The target was an isomerase from Betaproteobacteria.

Target sequence: MLLDEMLKWYEAISPQNLHEIERFYSADAWFKDPFNEVNGAVDIRRIFAHMFETTQKPRFVMRDRVLQGEMVFITWDFVFGLQGKAYSVHGASHLKLNAQGQVCYHRDYWDAAEELFQKLPVIGMPIRWLRRQFALKDLR

Starting minibinder sequence: SEEEREERARFLRELLSEAEEQSREMEPVFAQLLRSARRSGNEDAVRKVIRIARTFADFERNSTKILIELLKQQ

Predicted complex (target, then binder):
Amino acid sequence: MLLDEMLKWYEAISPQNLHEIERFYSADAWFKDPFNEVNGAVDIRRIFAHMFETTQKPRFVMRDRVLQGEMVFITWDFVFGLQGKAYSVHGASHLKLNAQGQVCYHRDYWDAAEELFQKLPVIGMPIRWLRRQFALKDLR
Amino acid sequence: SEEEREERARFLRELLSEAEEQSREMEPVFAQLLRSARRSGNEDAVRKVIRIARTFADFERNSTKILIELLKQQ
């Protein structure tokens, strides 16, 4: 039930509804993606706020879902623009729910090699710039 | 610059390490999920588990291939 609300929220995610992260995630939730590893719903919210600051029209399209016990696996497309170019990253998430139905463990996996790294000139791309687009802790 | 090249190489090696970790962590999980789905007799559940497991395996294979090639270009 709470999971279904969260997935609908992800598909309608915007700067105005980011506060819902603190309802869907436990206060101490662990989150990891290719660019970030944080603890706490507050920092997870900041990761998504940063996404809206650095990418153009970011959105998620949910695909497959398997729920078994408290484990959830989902696949999705992350669609966004960077510097006027459109990207679509196929990804997946491994989630674990606590007894209250909140996400306490969230690990994202990106097939970035297929869509992002093959299309970007990684040799000429400063890693600090790439991290600034997606990484919270590399904003220095 | 050499500093940027070193940072890029470190980032690429970190991503490669994460792809290998993913493979080790998820293999037994998907094996268990698949056994459970097969016992249920739910063919849709079996197909979904296989599709997701393939997606995770493809992520590891694609990431390893591309990241190794990018590291060679350093």

All structures and binding effects described here were predicted by computation, and none was measured experimentally.

## Mutant 1: E18I

Glu18, on binder helix 1, formed a salt bridge with target Lys32. E18I was expected to weaken binding, and the starting design remained the incumbent. The mutant could not be placed reliably on the target, so loss of the charge pair was only a plausible explanation.

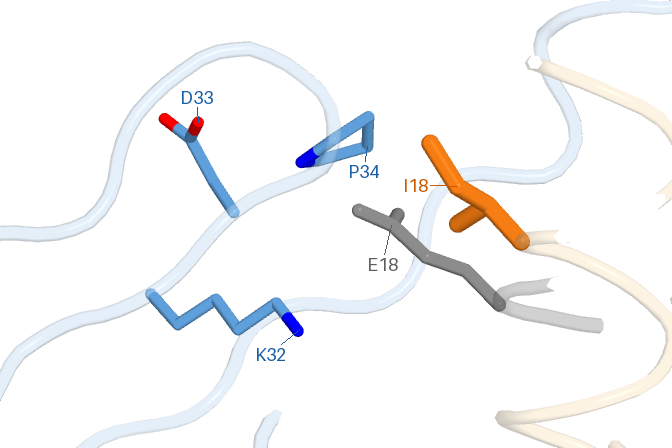
E18I, with the old side chain in gray, the new one in orange and target Lys32, Asp33 and Pro34 in blue. In every panel, a dashed line is a polar contact in that particular model; a bond that most other predictions lack is treated as absent in the text.

## Mutant 2: A45R

Ala45, on binder helix 2, had no persistent target contact. A45R was predicted to bind more tightly and became the incumbent. Arg45 hydrogen-bonded to the backbone of target Leu67, suggesting that the long side chain reached a partner inaccessible to alanine.

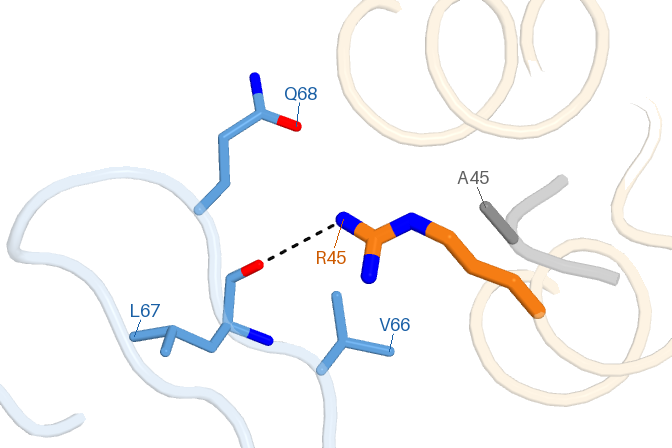
A45R beside target Val66, Leu67 and Gln68.

## Mutant 3: L33F

Leu33 of binder helix 1 rested against target Gln68 and Phe73. In the L33F variant, the modelled interaction was weakened. Phe33 kept both contacts and added target Val66 and Met71, but binder Val29 lost Met71. The larger ring may have crowded a patch that leucine already filled.

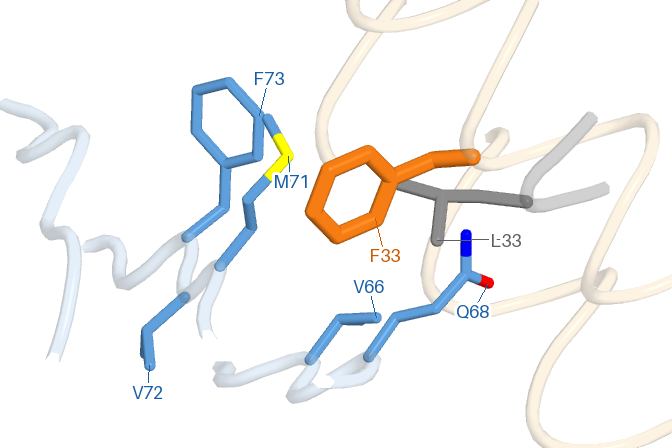
L33F among target Val66, Gln68, Met71 and Phe73.

## Mutant 4: Q22P

Binder Gln22 touched target Arg107 and Tyr109, hydrogen-bonding to the latter. Q22P was expected to weaken binding. Pro22 still touched Tyr109 but lost the hydrogen bond and the Arg107 contact. Proline, which lacks a backbone amide hydrogen, probably also disturbed helix 1.

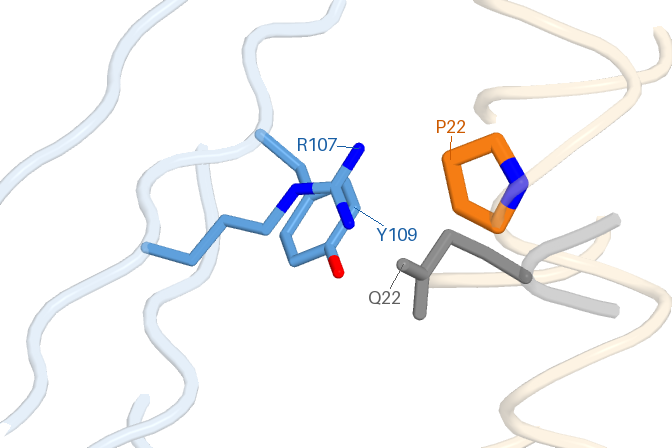
Q22P beside target Arg107 and Tyr109.

## Mutant 5: S17E/V46A

Neither Ser17 on binder helix 1 nor Val46 on helix 2 consistently touched the target. Predicted binding of S17E/V46A was essentially indistinguishable from the incumbent's, and the pair was not kept. Both new residues also stayed out of the interface, which likely explained the tolerance.

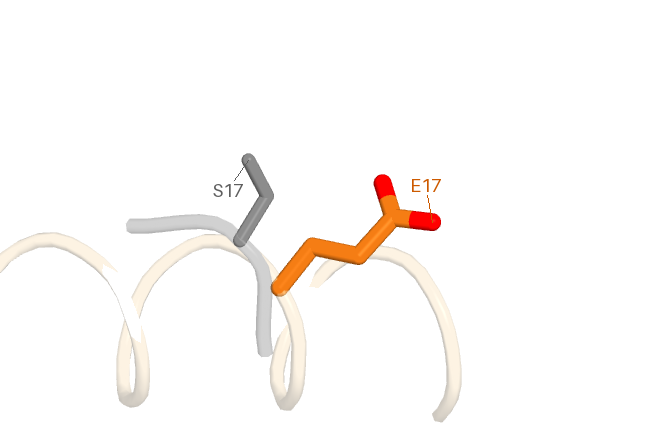
S17E, with no target residue near enough to draw.

## Mutant 6: E18V

Binder Glu18 still paired with target Lys32 in the incumbent. In the E18V variant, the computed interaction was greatly weakened. Val18 made no lasting target contact, and a short, uncharged side chain apparently offered nothing in place of the salt bridge.

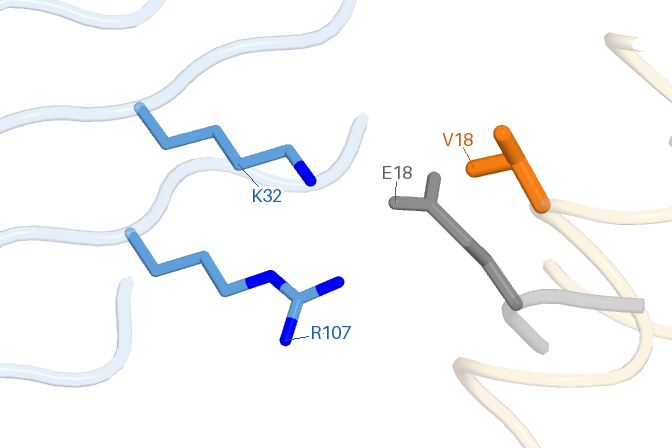
E18V near target Lys32 and Arg107.

## Mutant 7: E18L

E18L replaced the same partner of target Lys32 with leucine and was expected to weaken binding sharply. No reliable binding geometry emerged. Because leucine suits helices well, the missing charge seemed a likelier cause than damage to the helix.

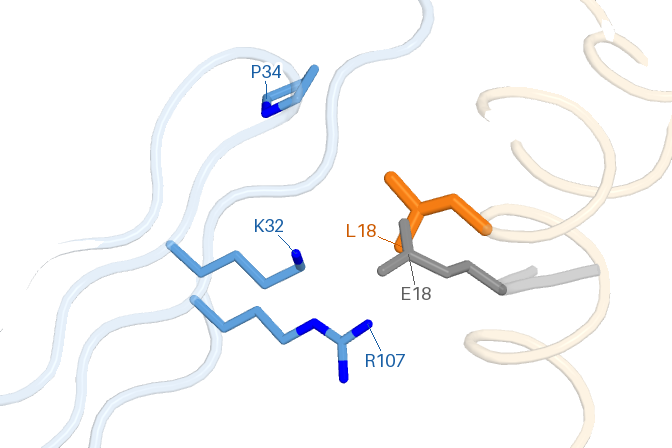
E18L near target Lys32, Pro34 and Arg107.

## Mutant 8: R45L

Binder Arg45 hydrogen-bonded to the backbone of target Leu67. R45L was predicted to bind about as well as the incumbent, which was retained. Leu45 lay against target Val66, so nonpolar packing may have offset the lost hydrogen bond.

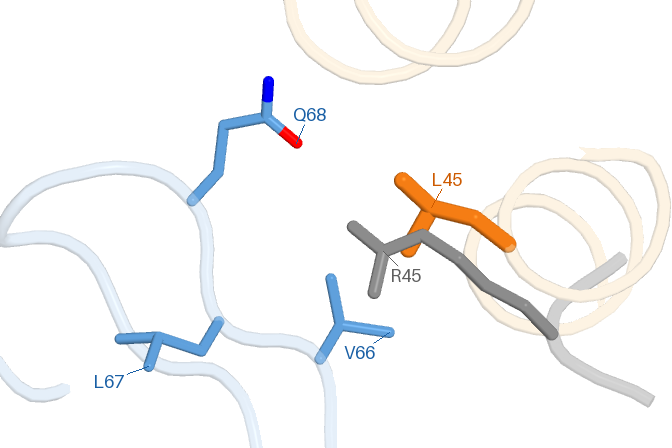
R45L beside target Val66, Leu67 and Gln68.

## Mutant 9: F11I

Phe11 of binder helix 1 sat among target Phe35, Phe117, Ile127 and Arg131. In the F11I variant, the predicted interaction was weakened. Ile11 kept Ile127 and Arg131 but lost both phenylalanines, suggesting that a large aromatic ring was needed to span this hydrophobic patch.

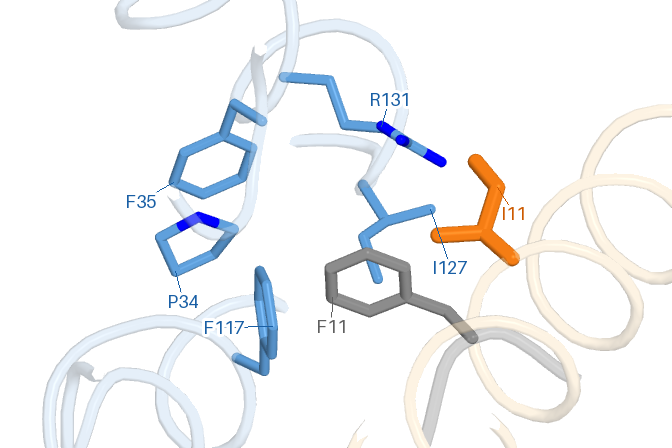
F11I among target Phe35, Phe117, Ile127 and Arg131.

## Mutant 10: E18D

E18D shortened the binder's acidic partner of target Lys32. It was expected to leave binding as it was and was not adopted. Asp18 formed salt bridges with target Lys32 and Arg107. Set against the three nonpolar substitutions, this implied that charge mattered more than length in this incumbent.

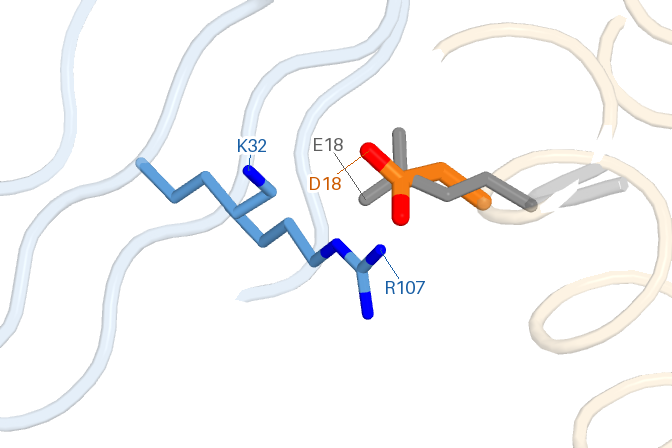
E18D near target Lys32 and Arg107.

## Mutant 11: F59R

Phe59 of binder helix 2 contacted target Ala92, Tyr109, Trp110 and Asp111. F59R was predicted to bind far more tightly and joined A45R in the incumbent. Arg59 formed a salt bridge with target Glu114, hydrogen-bonded to the backbone of target His90 and lay against Asp111. A cation probably suited this acidic region better than a phenyl ring did. Contacts also changed along helix 1, where binder Glu21 took over target Lys32 from binder Glu18.

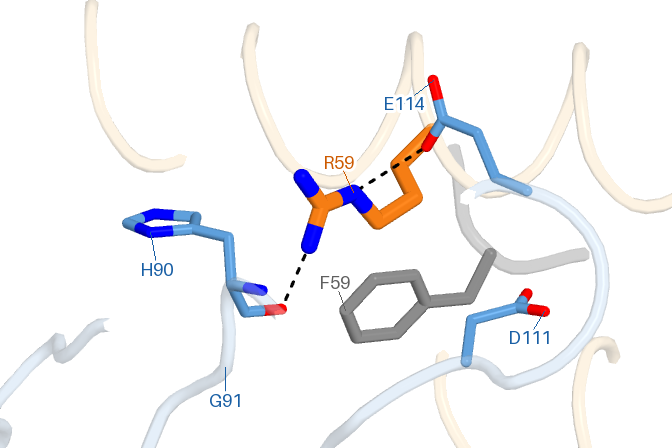
F59R near target His90, Gly91, Asp111 and Glu114, with the old binder laid onto the new pose.

## Mutant 12: S36G/N62R

Ser36 on binder helix 1 touched target Gln68, and Asn62 on helix 2 hydrogen-bonded to target Glu114. In the S36G/N62R variant, the modelled interaction was strengthened, and both substitutions were carried forward. Arg62 formed a salt bridge with Glu114, against which binder Arg59 no longer packed. Gly36 only grazed Gln68, which gained hydrogen bonds with binder Arg45 and the backbone of binder Gln32. Either substitution could have helped, as neither was tested alone.

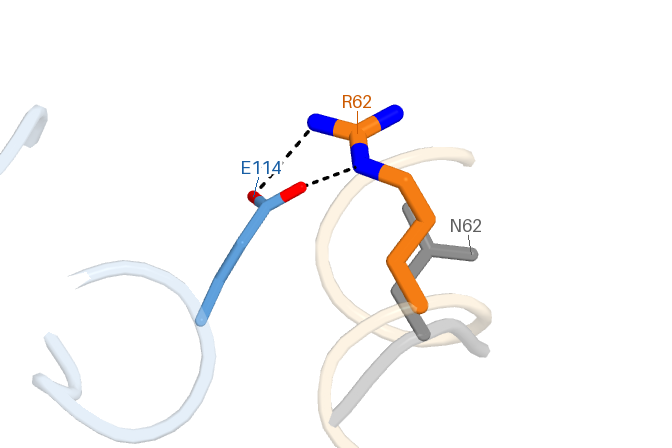
N62R beside target Glu114.

## Mutant 13: F56E

Phe56 of binder helix 2 covered the target's strand residues Thr75, His90, Gly91 and Ala92. F56E was expected to weaken binding severely. Glu56 retained only His90, and the binder shifted on the target. The likely cause was the exchange of a broad nonpolar ring for a charge that is costly to bury.

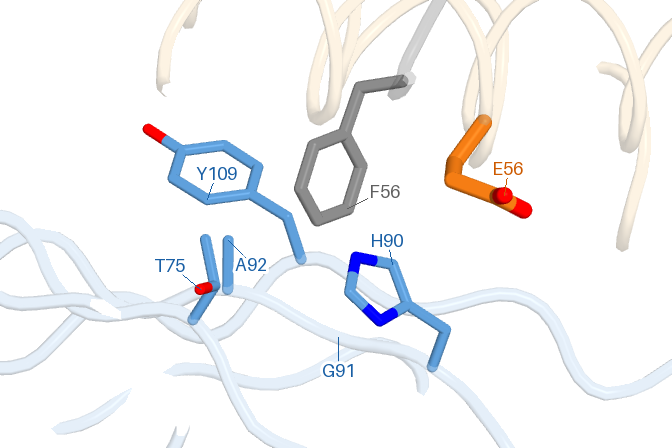
F56E among target Thr75, His90, Gly91, Ala92 and Tyr109.

## Mutant 14: A19Y/M26I

On binder helix 1, Ala19 had no regular target contact, while Met26 touched target Tyr109. A19Y/M26I was predicted to bind far more loosely than the incumbent. Tyr19 hydrogen-bonded to the backbone of target Trp110 and Ala112, and Ile26 touched target Phe73 and Tyr109. Binder Arg8 lost its hold on target Ile123, but this mutant alone could not show which substitution was responsible.

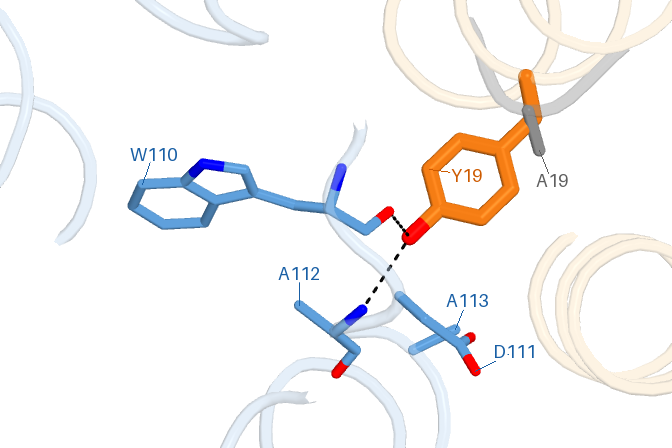
A19Y in the double mutant, beside target Trp110, Asp111, Ala112 and Ala113.

## Mutant 15: A19Y

A19Y changed only the noncontacting binder Ala19, leaving Met26 in place. In this variant, the computed interaction was greatly weakened, so the tyrosine was sufficient for a large loss. Its hydrogen bonds to the backbone of target Trp110, Ala112 and Ala113 did not explain the result. Binder Glu18, Ile52 and Leu67 lost contacts, suggesting that the bulky ring disturbed the seating of both helices.

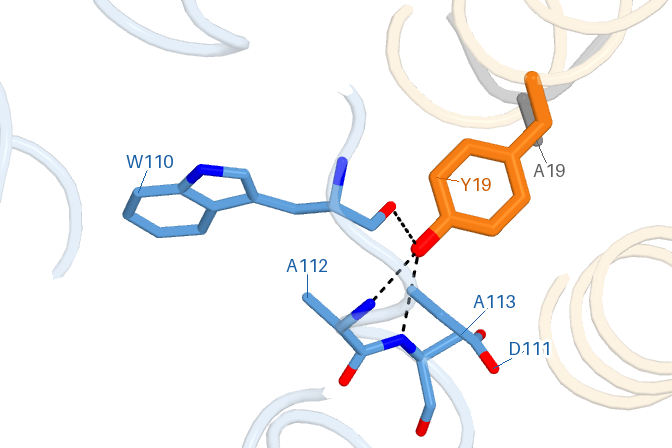
A19Y alone, beside target Trp110, Asp111, Ala112 and Ala113.

## Mutant 16: F30L

Phe30 of binder helix 1 leaned on target Phe73. F30L was expected to leave binding about the same and was not kept. Leu30 maintained the contact, which apparently did not require an aromatic ring.

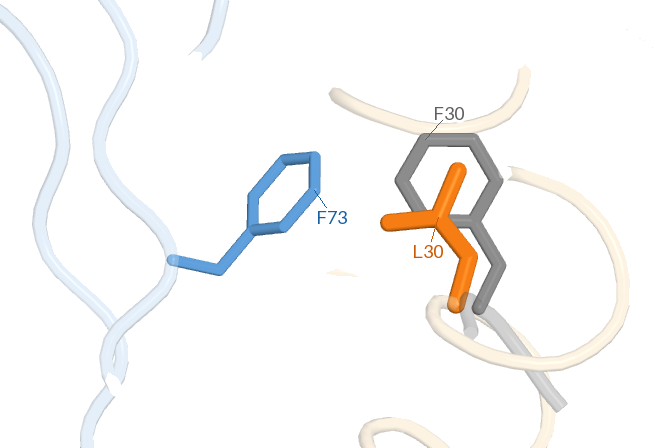
F30L beside target Phe73.

## Mutant 17: E21L

Binder Glu21 held the salt bridge with target Lys32. Predicted binding of E21L was close to that of the incumbent, which stayed in place. Leu21 only brushed target Lys32 and Arg107. The bridge seemed dispensable, perhaps because binder Glu18 and Glu25 still offered negative charge to this basic patch.

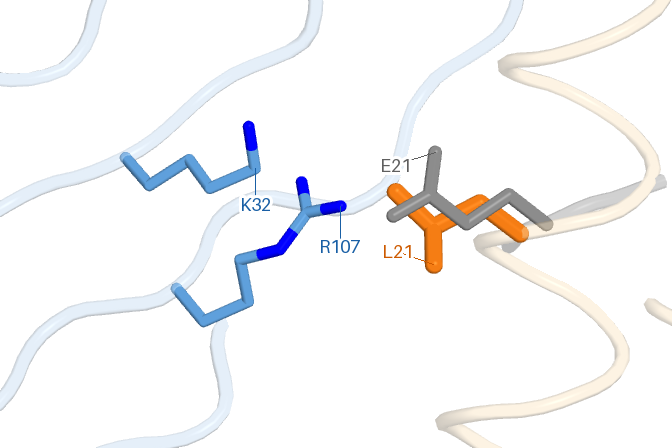
E21L near target Lys32 and Arg107.

## Mutant 18: E18V

Binder Glu18 now touched target Pro34 and paired with target Arg107. In this E18V variant, the modelled interaction was preserved, and the incumbent was unchanged. Val18 kept the Pro34 contact. The contrast with mutant 6 suggested that Glu18 mattered less once binder Glu21 engaged target Lys32, with binder Glu25 also serving Arg107.

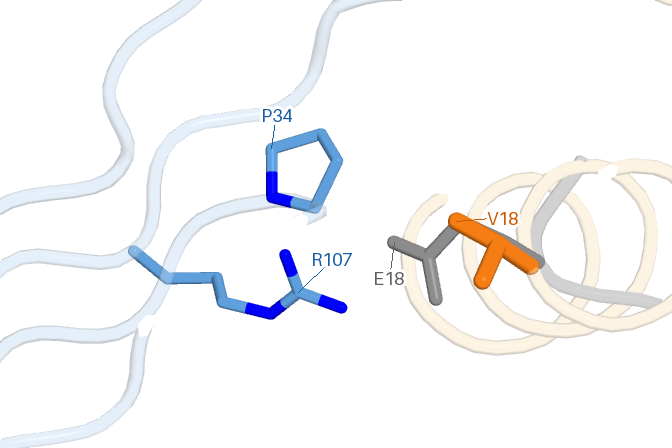
E18V near target Pro34 and Arg107.

## Mutant 19: R45M

Binder Arg45 hydrogen-bonded to target Gln68 and the backbone of target Leu67. R45M was expected to leave binding essentially unchanged and was not adopted. Met45 settled against target Val66, as leucine had, suggesting that reaching this strand mattered more than charge.

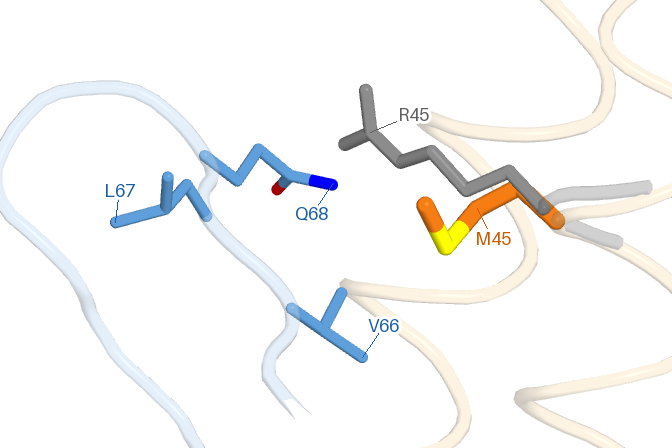
R45M beside target Val66, Leu67 and Gln68.

## Resulting design and target preferences

The best design carried S36G/A45R/F59R/N62R and was predicted to bind far better than the starting design, with a confidently modelled interface.

Final sequence: SEEEREERARFLRELLSEAEEQSREMEPVFAQLLRGARRSGNEDRVRKVIRIARTFADRERRSTKILIELLKQQ

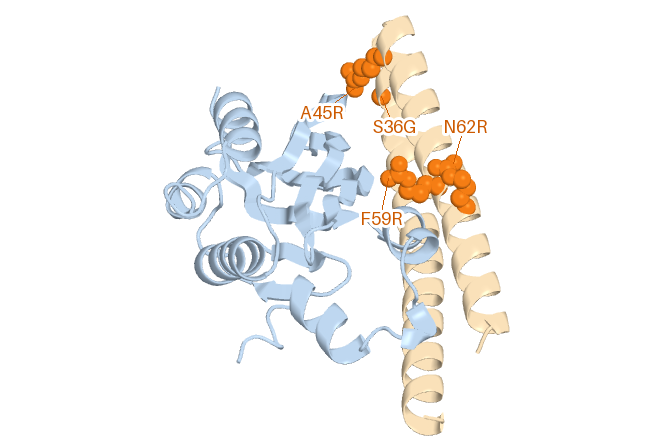
The final complex, with the target in pale blue, the binder in pale orange and the side chains that differ from the start as orange spheres.

The predictions favored aromatic anchors at binder position 11, against target Phe35 and Ile127, and at position 56, over target Thr75 and His90 to Ala92. Near target Phe73, leucine sufficed at binder position 30 and was preferred to phenylalanine at 33. Position 45 favored a side chain long enough to reach target Val66 to Gln68, with arginine, leucine and methionine performing alike.

Around these anchors, the predictions favored complementary charge. Arginine at binder position 59, introduced near target Asp111 and Glu114, gave the largest gain, although it was not among the final design's steady contacts. There, binder Arg62 paired with Glu114, and its benefit was seen only together with Gly36. Target Lys32 and Arg107 favored acidic partners on helix 1. Binder Glu18 and Glu21 were each replaceable in the final design, but their joint removal was not tested.

The changes to avoid were tyrosine at binder position 19, proline at 22, a smaller isoleucine anchor at 11, a negative charge at 56, and a nonpolar residue at 18 while that position supplied the only salt bridge to target Lys32. Added contacts alone, as with L33F and A19Y, did not ensure tighter predicted binding.